# Side-chain requirements of a minibinder against a Gemella bacteriocin immunity protein

The surface that the binder covers on its target, a bacteriocin immunity protein from Gemella, is mostly helical. It combines a hydrophobic patch of tyrosine, isoleucine and leucine with charged glutamate, lysine and arginine side chains. The binder, a minibinder of 93 residues, meets it with its second and third helices.

Target sequence: MFNYSPKEEEILIDLYNLILDKEVGIKERELYKKAILLIEKENEYYEAVLFQLAPALAYLARQKSISSNGGIFMTKISRFTNNSIGFYLFDSILKK

Starting binder sequence: SNDPKAIAKILKNYIEKLDVDKAGAVIQIRKVSKQFKDSKKLDKKLDELIDLVFEFAEVEAAGEDDAEEKKKEEKEEALDVVDEIEEELKELQ

Predicted complex (target, then binder):
Amino acid sequence: MFNYSPKEEEILIDLYNLILDKEVGIKERELYKKAILLIEKENEYYEAVLFQLAPALAYLARQKSISSNGGIFMTKISRFTNNSIGFYLFDSILKK
Amino acid sequence: SNDPKAIAKILKNYIEKLDVDKAGAVIQIRKVSKQFKDSKKLDKKLDELIDLVFEFAEVEAAGEDDAEEKKKEEKEEALDVVDEIEEELKELQ
């Protein structure tokens, strides 16, 4: 059941490539895995997920714990950080 | 193309080469999922297979002393899941 727009599919492919990237650390990888789960299995709208993923990545980046490709992805989705509603979908990953 | 044995063989070939092409494995698994989208049992097994590919990538990234043994274990488990996928595909015939 994969009826994603071209924009959604591009984001999903980016997330899969990040999950498979050996330079991506444990917490960062778990963020991407959670994002895919929310979009593909929990039927969350991908932009709603990105509105929380972007600030979660920014939080991780401030701790100097983001990969090079994660940084590129964060820049790609940077417009979603400006309307931060927090990152409660990702709290369990970031808080321990 | 829709033959369960042929599909299983393709998936096993990608599992055997995970060291060099994990993205290809994910692409192929998603292709099978799109082709047979009406079966919840098959979807569950294909998700399990994707998770094993992710676990393989995580073992590689961790780079621990037992990484090669853990990678071998992940491949073996993935090959077993492909056998289960073949059986589910046969039931769809």

On binder helix 2, K22, V26 and K34 rest against target L20, Y16 and F2 respectively, while R30 reaches target E9, E40 and Y16. On helix 3, F54 and A57 meet the hydrophobic patch, and D47, E58 and A61 meet charged target residues.

All structures are computed, and each change in binding reflects how a structure prediction model rates the variant's interface, with nothing measured. Each round makes one replacement in the reference, the best design so far, and a replacement is carried forward only if it ranks higher.

## 1. A61->Q

The thing to know about A61->Q is that it is predicted to weaken the interaction with the target. In the reference, this helix 3 alanine rests against target K22. The glutamine variant cannot be placed with confidence, so its contacts are unknown, but a longer side chain may fit poorly beside that target loop.

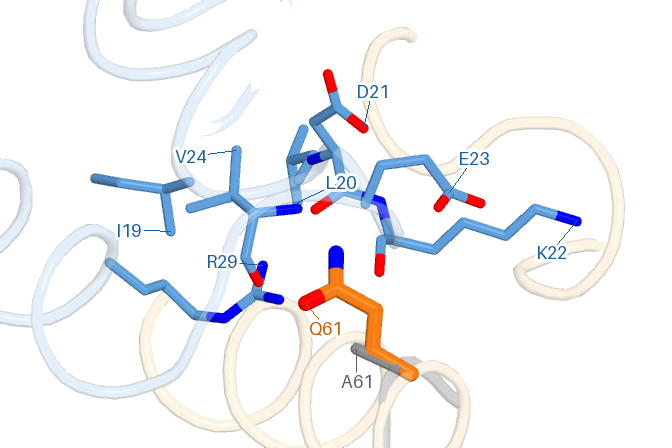
A61->Q laid onto the reference pose, with the old side chain in gray, the new one in orange, and target residues, including L20, K22 and R29, in blue. These views use one predicted model apiece and draw its polar contacts as dashes; the description keeps to bonds found in a majority of the models.

## 2. E58->W

E58->W is evaluated for its effect on binding, and the computed call is strongly unfavorable. E58, on helix 3, lies against target R29 and forms a salt bridge with target K33, although the like charge of target E30 is close. Tryptophan yields no reliable pose. Its bulk and the loss of the ion pair plausibly outweigh any relief from repulsion.

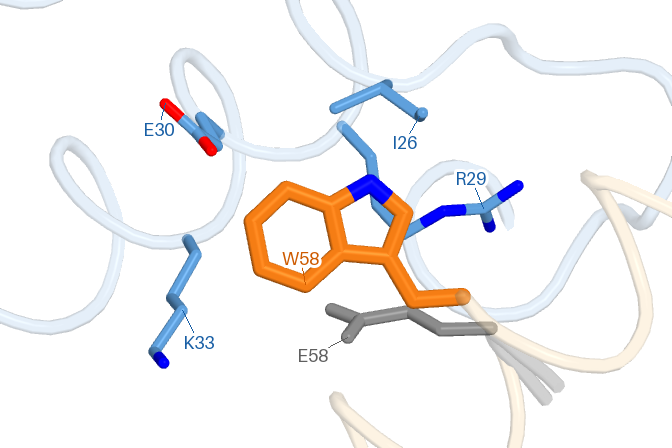
E58->W beside target I26, R29, E30 and K33.

## 3. A57->G

Predicted affinity for the A57->G variant falls sharply. The methyl group of A57 contacts target L20, and without it the model finds no dependable arrangement of the two proteins. Glycine removes a hydrophobic contact and also favors helices much less than alanine does, so helix 3 may suffer in both respects.

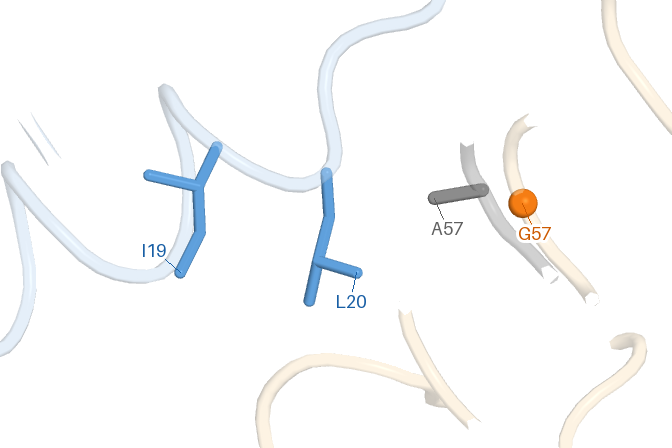
A57->G with target I19 and L20.

## 4. D47->N

The main point about D47->N is that it greatly weakens the modelled interaction. D47, on helix 3, forms a salt bridge with target K41, whereas the asparagine variant has no trustworthy pose. Because asparagine keeps nearly the same size and shape, the negative charge is probably what matters here.

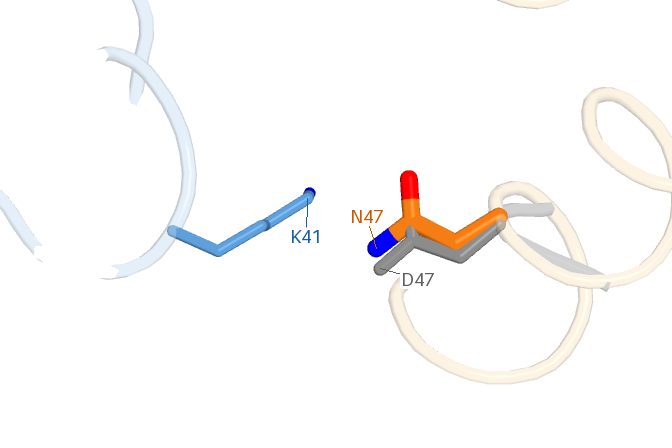
D47->N laid onto the reference pose, next to target K41.

## 5. D47->L

When D47->L is assessed for binding, the prediction is strongly unfavorable. Leucine offers a hydrocarbon surface where aspartate pairs with target K41, and the binder's placement becomes uncertain. With polar and nonpolar neutral residues both faring badly, the case for a carboxylate at this position grows.

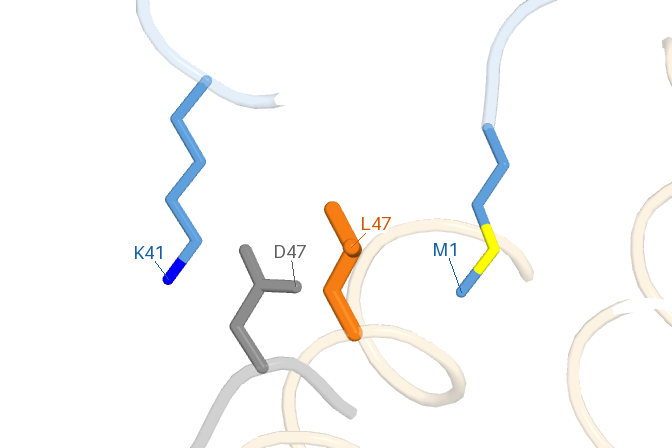
D47->L with target M1 and K41.

## 6. E58->D

With E58->D, predicted affinity drops steeply. Aspartate keeps the charge but is one methylene shorter, and no convincing complex emerges. Charge alone therefore seems insufficient: glutamate's length may be needed to reach target K33 while lying along target R29.

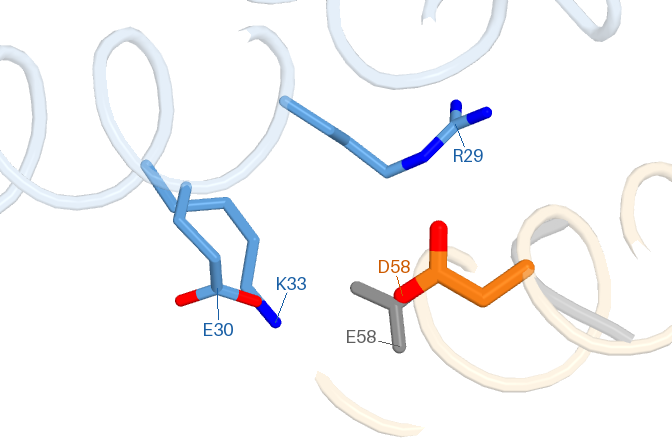
E58->D laid onto the reference pose, among target R29, E30 and K33.

## 7. K22->V

K22->V is expected to weaken the interaction with the target severely. Binder K22, on helix 2, leans on target L20, a reminder that the methylene chain of lysine can serve as a hydrophobic surface. The valine variant is not reliably positioned. Its short, branched side chain may fail to reach the leucine, and it is also less suited to a helix.

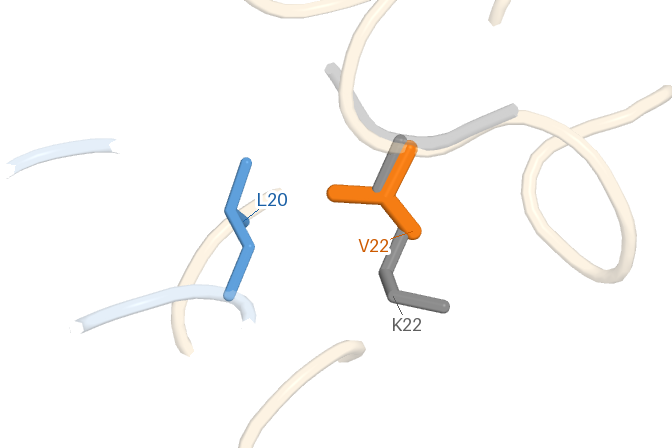
Binder K22->V laid onto the reference pose, near target L20.

## 8. S33->K

S33->K is evaluated for its effect on binding, and the computed call is favorable. The serine, on helix 2, has no consistent contact with the target, while the lysine comes close to target K41. Neighboring positive charges would ordinarily repel, so the contacts do not explain the gain. S33->K is carried forward into the reference.

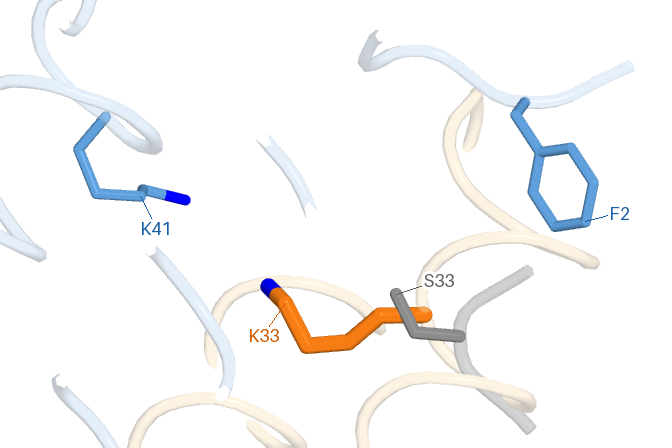
S33->K with target F2 and K41.

## 9. R30->V

Predicted affinity for the R30->V variant goes far down. R30, on helix 2, forms salt bridges with target E9 and E40 and lies against target Y16. Valine has neither the charge nor the reach for this arrangement, which probably explains why the model cannot settle on a bound pose.

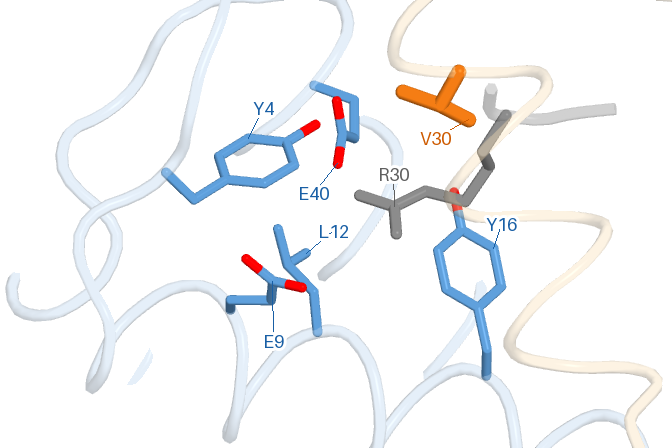
R30->V facing target Y4, E9, L12, Y16 and E40.

## 10. E58->Y

The thing to note about E58->Y is that it greatly weakens the predicted interaction. The glutamate's contacts with target R29 and K33 give way to an unresolved interface. Aromatic rings can associate with cationic side chains, but neither tyrosine nor tryptophan appears able to stand in for the salt bridge here.

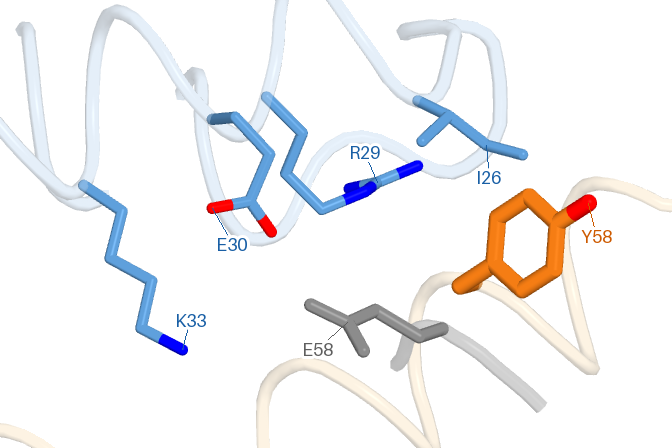
E58->Y beside target I26, R29, E30 and K33.

## 11. R30->Y

Judged for its effect on binding, R30->Y receives a strongly unfavorable prediction. Tyrosine could in principle meet target Y16, as arginine does, and donate a hydrogen bond, yet no credible pose results. A neutral hydroxyl is presumably a poor substitute for a positive charge shared between target E9 and E40.

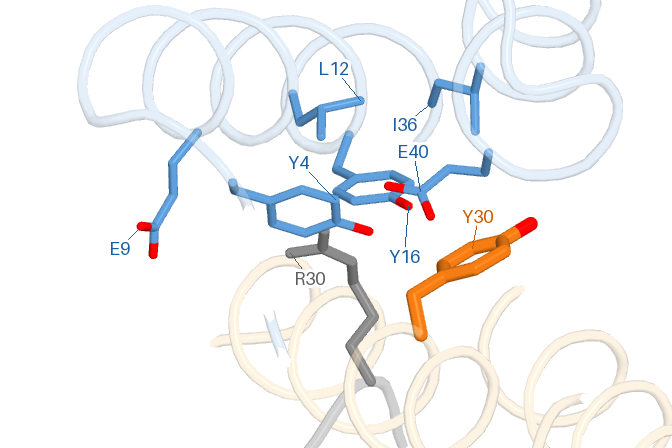
R30->Y with target Y4, E9, L12, Y16, I36 and E40.

## 12. R30->F

Predicted affinity for the R30->F variant goes down. Phenylalanine contacts target Y16 and E40, but the salt bridges to target E9 and E40 disappear and the binder shifts. Binder I27 now meets target I13 and Y16, and binder K31 meets target Y4. In exchange, binder V26 leaves target L20, binder F54 leaves target Y16, and binder D43 loses its salt bridge with target K41. The new packing may partly offset the missing charge, although it is unclear why tyrosine does not benefit similarly.

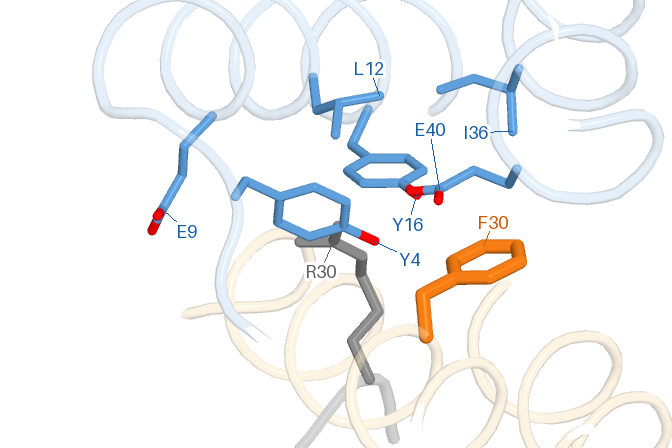
R30->F among target Y4, E9, L12, Y16, I36 and E40.

## 13. I50->P

I50->P is predicted to weaken the interaction with the target drastically. I50 only grazes target Y16 in the reference, yet the proline variant has no well-defined binding mode. The likelier cause lies in the backbone: proline lacks the amide hydrogen needed for helical hydrogen bonding and may distort helix 3 between binder D47 and F54.

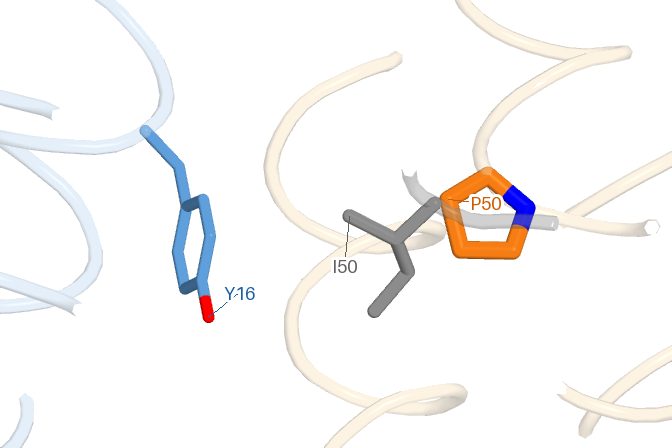
I50->P next to target Y16.

## 14. R30->H

R30->H is assessed for binding, and the modelled verdict is strongly unfavorable. Histidine is shorter than arginine and mostly uncharged at neutral pH, so it is unlikely to bridge target E9 and E40, and the model leaves its placement in doubt. The replacements at this position together suggest a need for both length and positive charge.

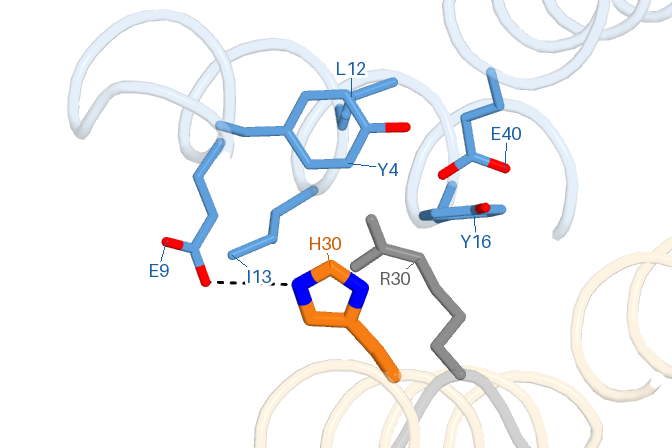
R30->H with target Y4, E9, L12, I13, Y16 and E40.

## 15. A23->P

With A23->P, predicted affinity goes up. The alanine only brushes target N17 and L20, whereas the proline ring sits against L20. Position 23 appears to lie near the start of helix 2, where proline is much better tolerated than mid-helix, so it may add hydrophobic contact at little cost to the backbone. A23->P joins S33->K in the reference.

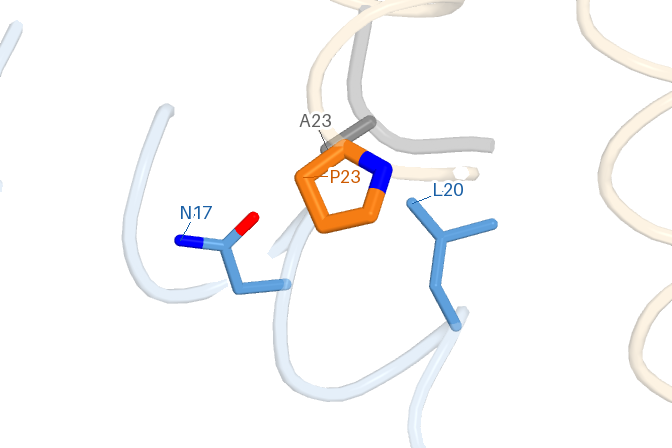
A23->P beside target N17 and L20.

## 16. K33->T

The thing to know about K33->T is that it greatly weakens the computed interaction. Binder K33 lies near the like charge of target K41, and threonine makes no lasting target contact. Again the contacts do not account for the outcome. Lysine favors helices more than either serine or threonine, so support for helix 2 is one possible reason.

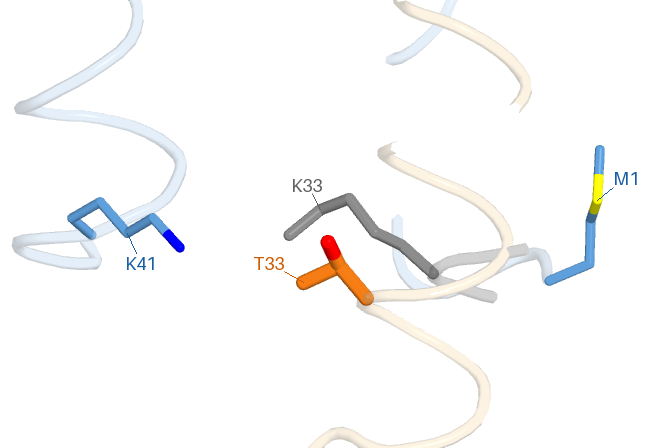
Binder K33->T with target M1 and K41.

## 17. A61->R

A61->R is evaluated for its effect on binding, and the predicted call is unfavorable. Arginine keeps the alanine's contact with target K22 and also reaches target R29, but this brings two positive charges together, and binder A57 loses its contact with target L20. Taken with the glutamine result, this suggests that long side chains fit poorly here, with repulsion a possible added cost for arginine.

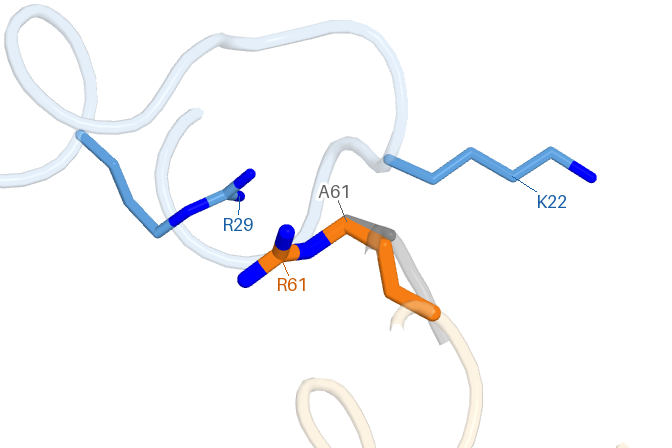
A61->R near target K22 and R29.

## 18. F54->I

Predicted affinity for the F54->I variant rises. In the reference, this helix 3 phenylalanine contacts target Y16, I19 and L20. Isoleucine keeps target I19, gives up the other two and meets target K33. The smaller aliphatic side chain may let the helix seat more comfortably, although the contacts alone do not establish this. F54->I is carried forward.

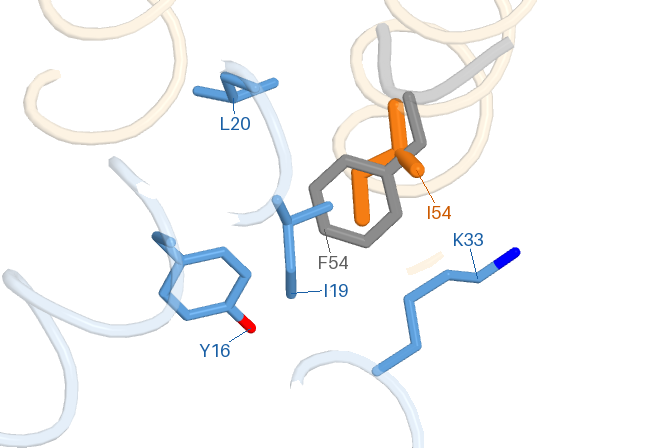
F54->I with target Y16, I19, L20 and K33.

## The resulting design and the target's preferences

The best design overall combines S33->K, A23->P and F54->I. It ranks far above the starting design, and its interface is predicted with confidence.

Final binder sequence: SNDPKAIAKILKNYIEKLDVDKPGAVIQIRKVKKQFKDSKKLDKKLDELIDLVIEFAEVEAAGEDDAEEKKKEEKEEALDVVDEIEEELKELQ

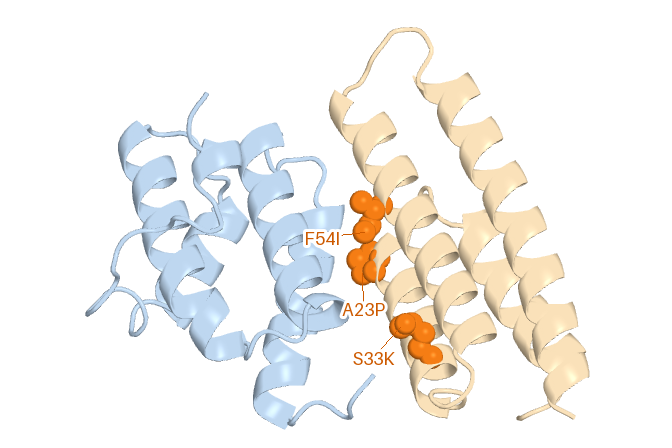
The whole final complex, with the target in pale blue, the binder in pale orange, and the side chains that differ from the start as orange spheres.

The predictions favor a binder that covers the hydrophobic patch with closely fitting aliphatic groups. Binder K22, P23, V26 and A57 gather around target L20, binder V26 and I50 meet target Y16, and binder I54 meets target I19. Lysine is preferred to valine at position 22, proline to alanine at 23, isoleucine to phenylalanine at 54, and alanine to glycine at 57.

Around the patch, they favor complementary charges of suitable reach: arginine at 30 for target E9 and E40, aspartate at 47 for target K41, and glutamate at 58 for target K33. Binder K34 also pairs with target E9 in the final model, though no round tests it. Lysine is favored at binder position 33, for reasons the contacts leave open, and a small alanine at 61. The changes to avoid, on these predictions, are those that neutralize or shorten the tested salt-bridging residues, lengthen the side chain at 61, or put glycine or proline within helix 3.